# Reading an interface on a phosphatase-like domain

The target is a beta-lactamase hydrolase-like protein phosphatase-like domain-containing protein from unclassified Candidatus Tokpelaia.

Target sequence: MNIRECGEGIHISGQISVADLPTLSQAGIRTVICNRPDMEVEEQLDFAHIQQAAAKYGITFHYIPVISASDITENNLNDMIAVLNKAERPLLAYCRSGTRSNRIFNLVKNTWKKNRLPFLPKHAIQTEDGR

Starting binder sequence: SDHEELRRLLSRMIERARRRARTPASRRFLERLEELRAGVERNPDSPFLERALSELLSLTFEMDVDDPDFNIPAEDFDEIDDLYDRFSRQ

The predicted pose of the binder on its target:
Amino acid sequence: MNIRECGEGIHISGQISVADLPTLSQAGIRTVICNRPDMEVEEQLDFAHIQQAAAKYGITFHYIPVISASDITENNLNDMIAVLNKAERPLLAYCRSGTRSNRIFNLVKNTWKKNRLPFLPKHAIQTEDGR
Amino acid sequence: SDHEELRRLLSRMIERARRRARTPASRRFLERLEELRAGVERNPDSPFLERALSELLSLTFEMDVDDPDFNIPAEDFDEIDDLYDRFSRQ
């Protein structure tokens, strides 16, 4: 699992699995945003399945599907802004490769700067060694 | 072929970057794209192409953060994602 830190307690990755959840929990992740639409491939682990498995770790899931980086809608942006304003950090957003999650986050970040919306307080994500 | 598609994508990205790169960050992005294309030209093997695509993905993420005024077209991200899917099925 390749996680990219985007600052402010926000992390981006490709598809996660149930096996990744203990590691995410130990890293302090409190919120996961799924930007990958269900049913993109036959063997995909759907959002609801991962969300159900994550419940015992106290990780809150949000489903904001983005079909393509070239078709990010106003509803996508509004939903992402709403979650980013309320969600406990550190957080992880994922899609298939991380491409769509990275793109929508950067679009939302620019909107935040234009509209002068405050970033929420953040916790630094710790490395796997816990220091 | 997937090799030809990656090579064509890199060539389009290089041509666009040559016309638009104005900062140290965007000029470095261009240099790394050119190095990637040269590597892909020499090594058409599937495992090398997967590594080259992974490197390209990392480069586009770095550029999107480092130089927000040098916008990578959304279509390039979609093509990278599509190639990613096809390489992972091989």

The structures and binding effects described here are all computed, and none has been measured in an experiment.

## 1. Position 77

The starting design is the first working design. Its F77, on helix 4, lies against the target's T99 and R103. What happens if this residue changes from F to L at position 77?

The change is predicted to stabilize the complex, by a large margin, so L77 is carried forward. Leucine keeps the contacts with T99 and R103 and adds A69, while the binder's L57 now touches S97. A likely reason is that the smaller, still greasy side chain suits this spot better than a bulky ring, though the contacts alone don't account for so large a gain.

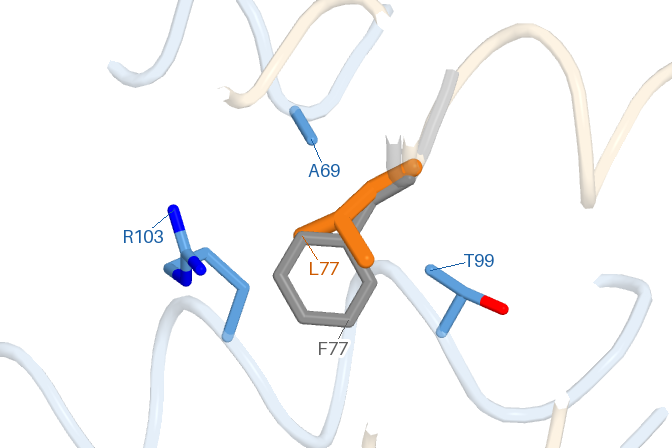
Close-up of F to L at position 77, with the old side chain in gray, the new one in orange and the target's A69, T99 and R103 in blue. Here and below, any dashes link polar atoms that lie close in one sampled model; the text goes by what most predictions agree on, which may be fewer bonds.

## 2. Position 54

S54 sits on helix 3 and has no lasting contact with the target. Does a change from S to E at position 54 matter?

The predicted effect is close to nil, and the working design keeps S54. The new glutamate only grazes the target's N2. One slight contact probably offers too little to shift the prediction.

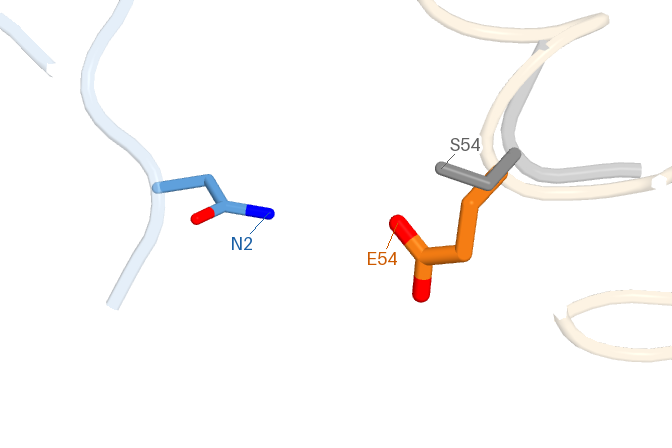
Close-up of S to E at position 54, with the target's N2.

## 3. Position 75

On helix 4, E75 has a glancing contact with the target's S70. How does the mutant with E to L at position 75 compare?

It is a poorer predicted binder than the working design, so E75 stays. L75 actually rests more firmly against S70 than the glutamate did. More contact isn't always better: a greasy side chain probably gains little from a small polar serine.

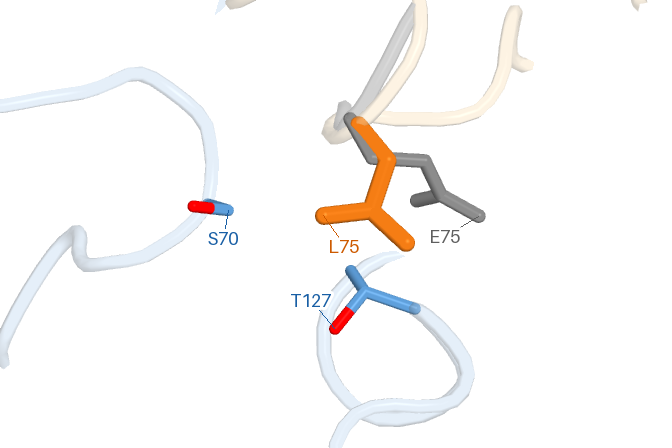
Close-up of E to L at position 75, with the old binder laid onto the new pose and the target's S70 and T127 shown.

## 4. Position 85

D85, near the end of helix 4, forms a salt bridge with the target's R96. What does one extra carbon do here, in a change from D to E at position 85?

This mutant comes out ahead in the prediction, and E85 joins the working design. The glutamate holds its salt bridge with R96, adds another with R36, and touches V41. The likely reason is reach: the charge is the same, but the longer side chain can serve two arginines.

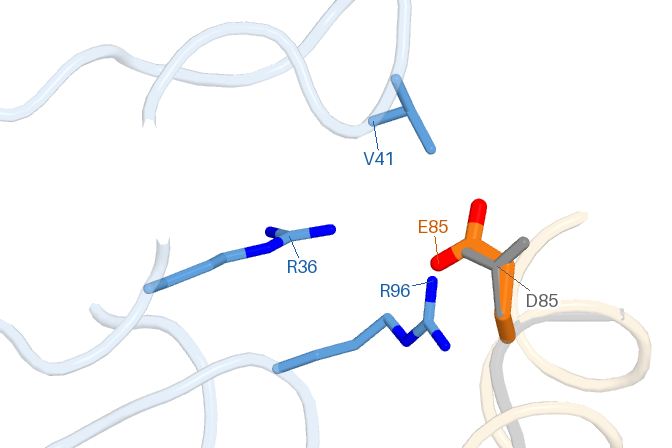
Close-up of D to E at position 85, with the target's R36, V41 and R96.

## 5. Positions 61, 62, 81 and 82

Four changes arrive together: F to M at position 61, E to R at 62, D to P at 81 and D to S at 82. On helix 3, F61 lies against the target's R4, G98, T99 and N102, and E62 lightly meets R4. On helix 4, D81 forms salt bridges with R96 and R100 and a hydrogen bond with S97, while D82 forms a salt bridge with R96. Where does this mutant land?

It is predicted to destabilize the complex severely, and none of the four changes is kept. The model can't place the mutant reliably on the target, so there are no new contacts to read. Three acidic side chains facing arginines are gone, which plausibly hurts, but the share of each change can't be separated.

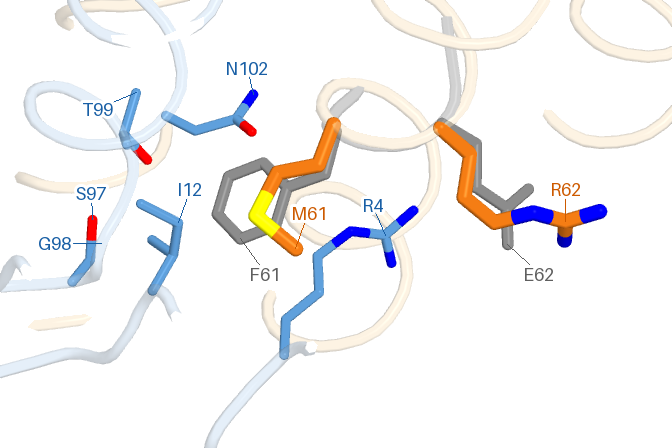
Close-up of F to M at position 61 and E to R at position 62, laid onto the earlier design's pose, with the target's R4, I12, S97, G98, T99 and N102.

## 6. Position 64

D64, on helix 3, makes a hydrogen bond with the target's N102 and a salt bridge with R103, and lies against N106. What if its side chain is cut back, from D to A at position 64?

The change is expected to reduce affinity, and D64 remains in the working design. A64 has only faint contact with N102, N106 and K109, and the backbone hydrogen bond from the binder's I72 to R103 disappears too. Alanine has neither the charge nor the polar atoms to replace what aspartate did, which probably explains the loss.

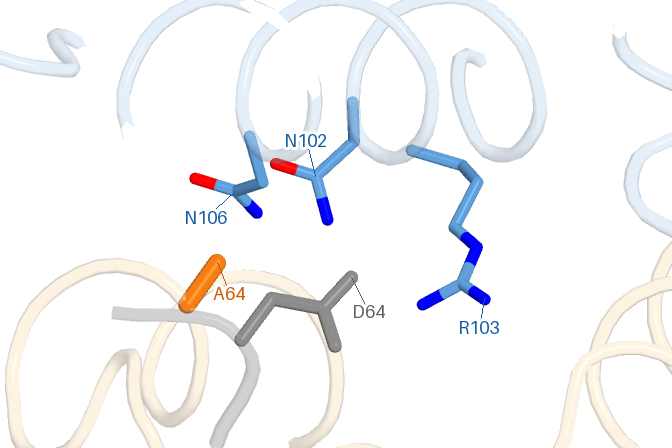
Close-up of D to A at position 64, with the target's N102, R103 and N106.

## 7. Position 78

D78, on helix 4, touches the target's S68 and A69. It also makes hydrogen bonds with S70 and with the backbone of A69 and S70. How does a change from D to I at position 78 fare?

The predicted effect is strongly negative, and D78 stays. The model finds no dependable placement for this mutant, so its contacts are unknown. Isoleucine can't make the aspartate's hydrogen bonds, which may contribute, but the contacts don't show why the drop is so large.

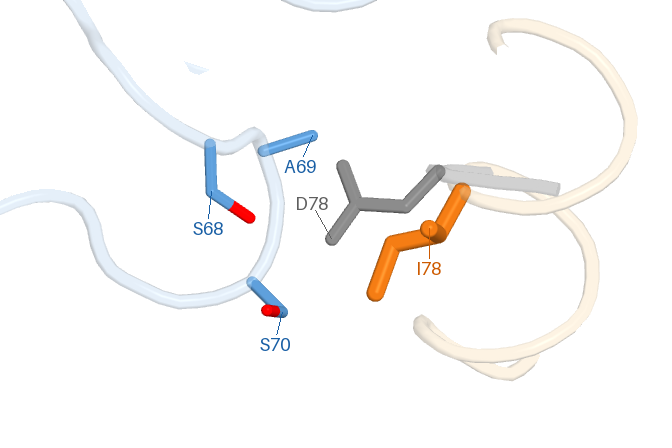
Close-up of D to I at position 78, with the target's S68, A69 and S70.

## 8. Positions 72, 77, 84 and 85

The next mutant combines I to Y at position 72, L to K at 77, Y to L at 84 and E to D at 85. In the working design, the backbone of I72, in a loop, makes a hydrogen bond with the target's R103. On helix 4, L77 meets A69, T99 and R103, Y84 lies on R96 and S97, and E85 bridges R36 and R96 while touching V41. Is the combination an improvement?

It falls far behind in the prediction, and the working design is unchanged. Again the mutant has no trustworthy pose. A lysine at 77 would bring positive charge close to R103, one plausible source of trouble, but the four changes can't be told apart.

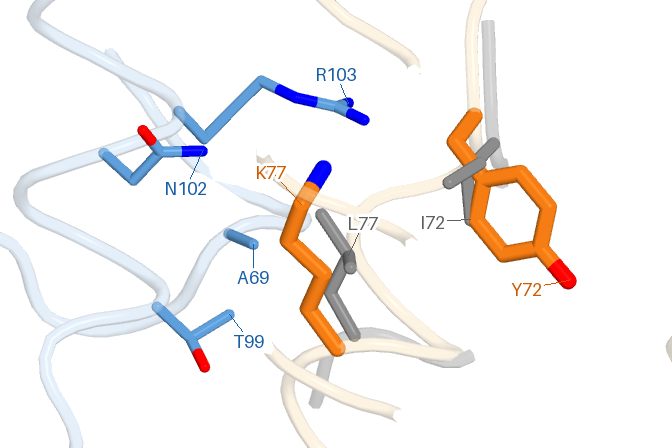
Close-up of L to K at position 77 and I to Y at position 72, laid onto the earlier design's pose, with the target's A69, T99, N102 and R103.

## 9. Positions 61, 77, 84 and 89

Here the changes are F to L at position 61, L to K at 77, Y to E at 84 and R to H at 89. F61 lies against the target's R4, G98, T99 and N102. L77 and Y84 have the contacts described in the previous question, and R89, in the tail loop, lightly meets V41 and E42. What does the prediction say?

This mutant is a much poorer predicted binder, and nothing from it is carried forward. No credible placement emerges, so the new contacts can't be described. The set removes two aromatic rings and puts a charge in place of a greasy side chain, which may weaken the packing, but no single change can be blamed.

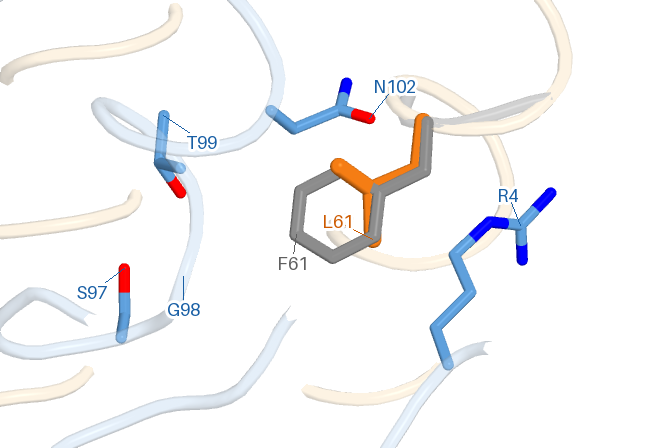
Close-up of F to L at position 61, laid onto the earlier design's pose, with the target's R4, S97, G98, T99 and N102.

## 10. Positions 4, 54, 57 and 65

Four changes come together once more: E to R at position 4, S to E at 54, L to I at 57 and V to R at 65. E4, on helix 1, and S54 have no lasting contact with the target. L57 touches S97 and V65 lightly meets N106, both from helix 3. Does this mutant gain or lose?

It is expected to enhance affinity, and all four changes enter the working design. E54 now has a hydrogen bond with N2, a salt bridge with R4 and a backbone hydrogen bond to R4. I57 lies against R4 and T99, F61 also reaches I12, and D81 gains a hydrogen bond to the backbone of S97. L77 loses T99, R4 of the binder touches nothing, and R65 still only grazes N106. The new acid beside the target's R4 is a plausible help, but S to E at 54 made no difference by itself in the earlier design, so the gain belongs to the group.

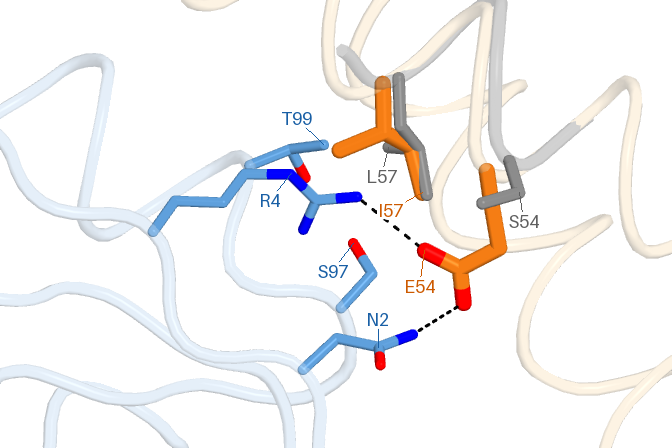
Close-up of L to I at position 57 and S to E at position 54, with the target's N2, R4, S97 and T99.

## 11. Position 81

D81 now has salt bridges with the target's R96 and R100, hydrogen bonds to the side chain and backbone of S97, and a backbone hydrogen bond of its own to R96. Would a longer acid do as well, with D to E at position 81?

The mutant comes out behind in the prediction, and D81 is retained. E81 keeps R100 and S97 and picks up T99, but loses R96. Nearby, D82 also loses its salt bridge with R96, E54 its hydrogen bond with N2, and I57 its contact with T99, while L77 regains T99. The charge is unchanged, so the extra length is the likely problem.

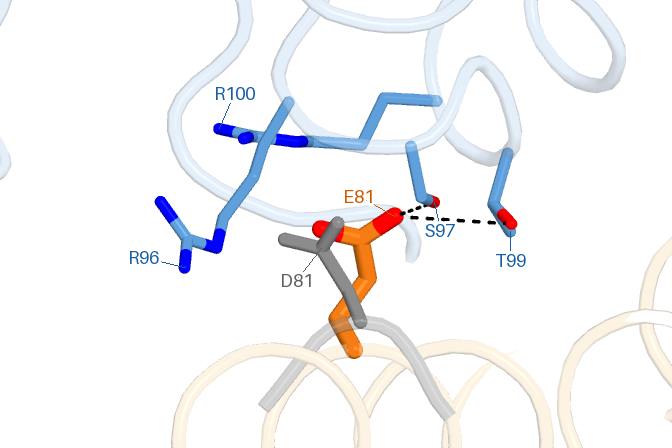
Close-up of D to E at position 81, with the target's R96, S97, T99 and R100.

## 12. Position 69

D69 sits in the loop before helix 4 and has no lasting contact with the target. What follows from D to Q at position 69?

The prediction hardly moves, and D69 stays. Q69 finds no steady partner either, so a neutral result is unsurprising.

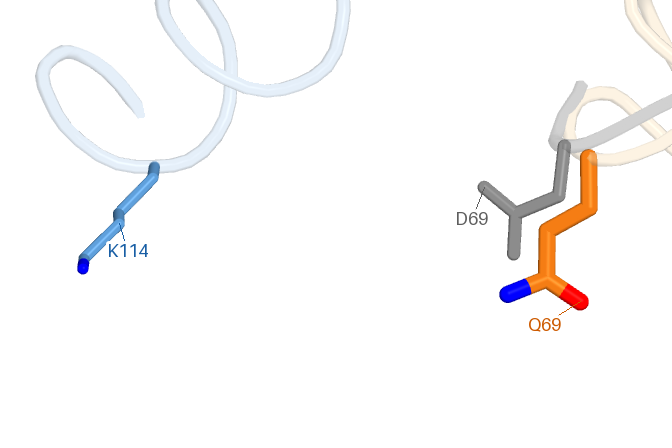
Close-up of D to Q at position 69, with the target's K114.

## 13. Position 75 again

E75 still has its glancing contact with the target's S70. How does a change from E to Q at position 75 compare?

It is predicted to be level with the working design, which keeps E75. Q75 meets S70 just as lightly. Glutamine removes the charge but stays polar and similar in size, which probably explains the small effect.

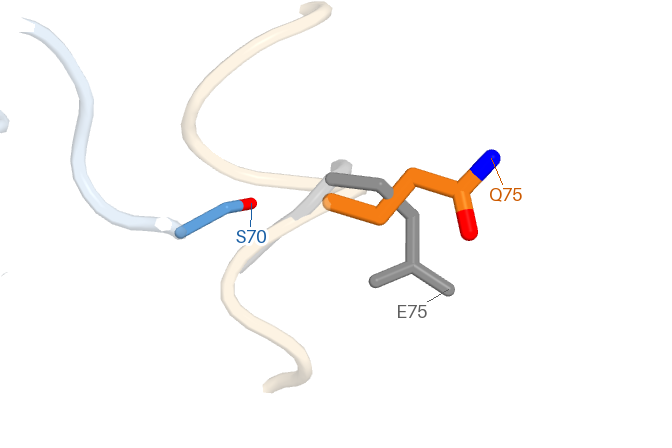
Close-up of E to Q at position 75, with the target's S70.

## 14. Positions 71, 72, 81 and 85

This mutant carries N to D at position 71, I to Y at 72, D to W at 81 and E to Q at 85. N71 lightly meets the target's R103, and I72 makes its backbone hydrogen bond there. D81 engages R96, S97 and R100 as before, and E85 bridges R36 and R96 while touching V41. What is the net effect?

The complex is predicted to be greatly destabilized, and the working design stands. No reliable pose is available. Two acids that face arginines become uncharged, a likely part of the loss, but the changes were made together and can't be ranked.

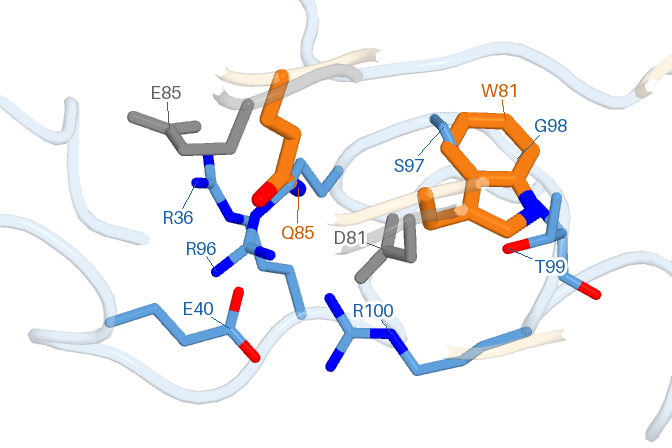
Close-up of D to W at position 81 and E to Q at position 85, laid onto the earlier design's pose, with the target's R36, E40, R96, S97, G98, T99 and R100.

## 15. Positions 54, 75, 77 and 90

Now the changes are E to H at position 54, E to M at 75, L to A at 77 and Q to N at 90. E54 is engaged with the target's N2 and R4, E75 grazes S70, L77 lies against A69 and R103, and Q90, at the very end of the chain, touches nothing lasting. Does the mutant hold up?

Its predicted effect is strongly negative, so all four positions stay as they were. H54 and M75 have no steady contact, A77 only skims A69 and T99, and N90 remains free. D64 also loses its salt bridge with R103, and E85 its contact with V41. Losing the acid at 54 and the bulk at 77 may both matter, but the data don't separate them.

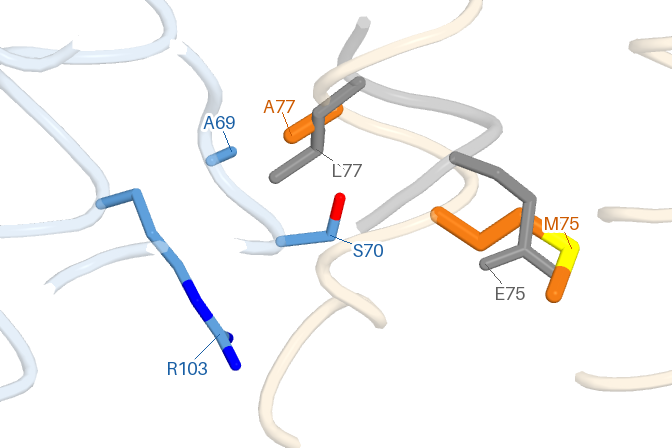
Close-up of L to A at position 77 and E to M at position 75, with the target's A69, S70 and R103.

## 16. Position 27

R27, on helix 2, has no lasting contact with the target. What does R to K at position 27 do?

The mutant is predicted to perform about equally, and R27 is kept. K27 doesn't reach the target either, and the positive charge is preserved, so little reason for a shift is apparent.

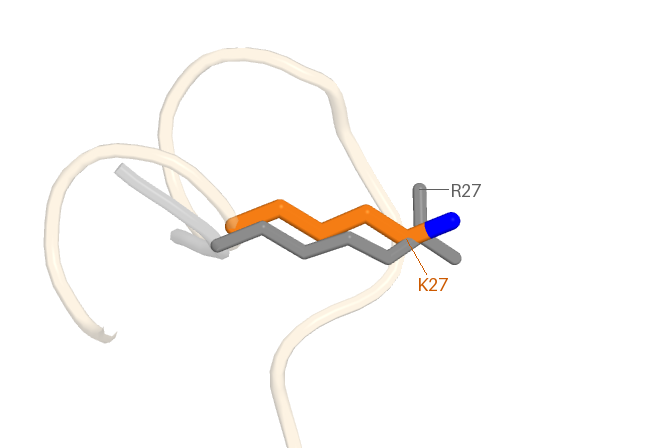
Close-up of R to K at position 27, where no target residue is close enough to be drawn.

## 17. Position 90

Q90 is the last residue of the binder and has no lasting target contact. Does Q to K at position 90 alter the prediction?

There is no meaningful difference, and Q90 stays. K90 has no steady contact. D81 loses its hydrogen bond to the backbone of S97 in this model, without a visible penalty.

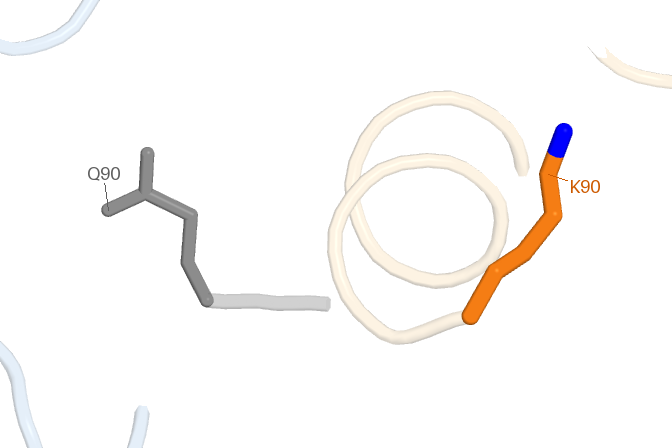
Close-up of Q to K at position 90, with the old binder laid onto the new pose and no target residue close enough to be drawn.

## 18. Position 58

S58, on helix 3, makes a hydrogen bond with the target's R4. What happens when it gains a negative charge, with S to D at position 58?

The two designs are predicted to be evenly matched, and S58 is retained. D58 turns the hydrogen bond into a salt bridge with R4, while F61 loses its contact with T99. The gain and the loss may offset each other.

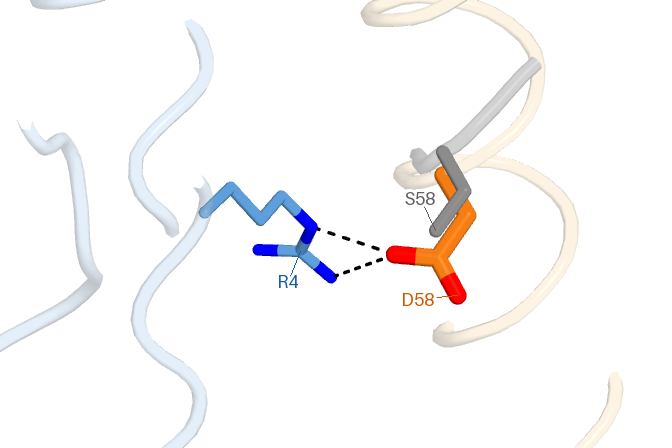
Close-up of S to D at position 58, with the target's R4.

## 19. Position 78 again

D78 still touches S68 and A69 and makes its hydrogen bonds with S70 and the backbone of A69 and S70. How does D to F at position 78 compare?

It is predicted to be on a par with the working design, and D78 stays. F78 merely brushes R96, having lost all the aspartate's contacts. Elsewhere, E54 touches N2, and F61 reaches C6 and makes a backbone hydrogen bond to N102. Against that, I57 loses T99, D64 its hydrogen bond with N102, and L77 its contact with A69. These contacts don't clearly explain why phenylalanine is tolerated when isoleucine fared so badly in an earlier working design.

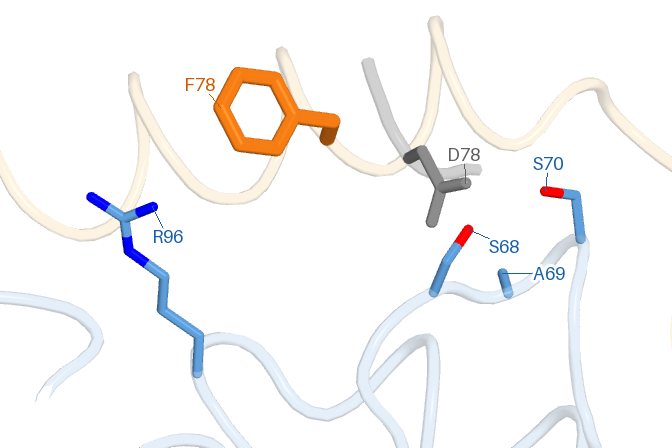
Close-up of D to F at position 78, with the target's S68, A69, S70 and R96.

## The best design

The overall best is the working design from mutant 10. It carries R4, E54, I57, R65, L77 and E85, and is predicted to bind far better than the starting design.

Final binder sequence: SDHRELRRLLSRMIERARRRARTPASRRFLERLEELRAGVERNPDSPFLERALEELISLTFEMDRDDPDFNIPAEDLDEIDDLYERFSRQ

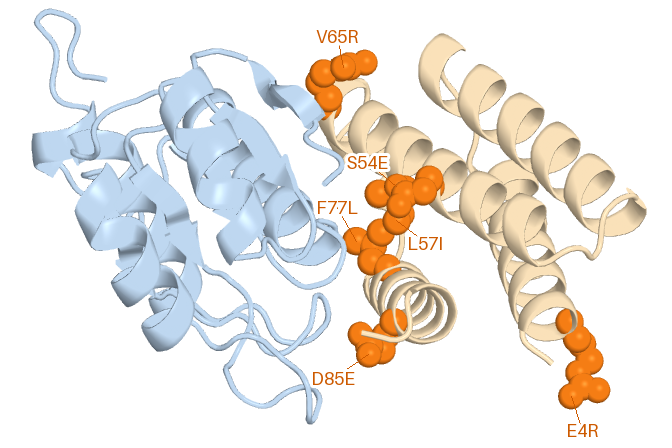
The whole final complex, with the target in pale blue, the binder in pale orange and the side chains that differ from the start as orange spheres.

## What this target wants from a binder

The target's face is rich in arginine, and the predictions favor acids placed to meet it, each at the right length. Position 85 favors glutamate over aspartate, reaching R36 and R96. Position 81 favors aspartate over glutamate, holding R96 and R100. D64 is worth keeping for N102 and R103. D82 also pairs with R96, but it was replaced only within a losing group, so its own value is uncertain.

Between these acids, position 77 favors leucine over phenylalanine. Lysine and alanine appear there only in losing groups, which makes them doubtful rather than excluded. The same caution covers replacements for F61 and Y84, whose rings lie against the target, and for I72, whose backbone meets R103.

On helix 3, E54 and I57 belong to a group that helped, though neither has been shown to help alone. Position 58 accepts serine or aspartate beside R4.

At position 75, glutamate or glutamine is favored over leucine. At position 78, aspartate is a sound choice and isoleucine one to avoid, while phenylalanine looks neutral for reasons that remain unclear. Conservative or polar changes away from the contact surface, such as those tried singly at 27, 69 and 90, are expected to matter little.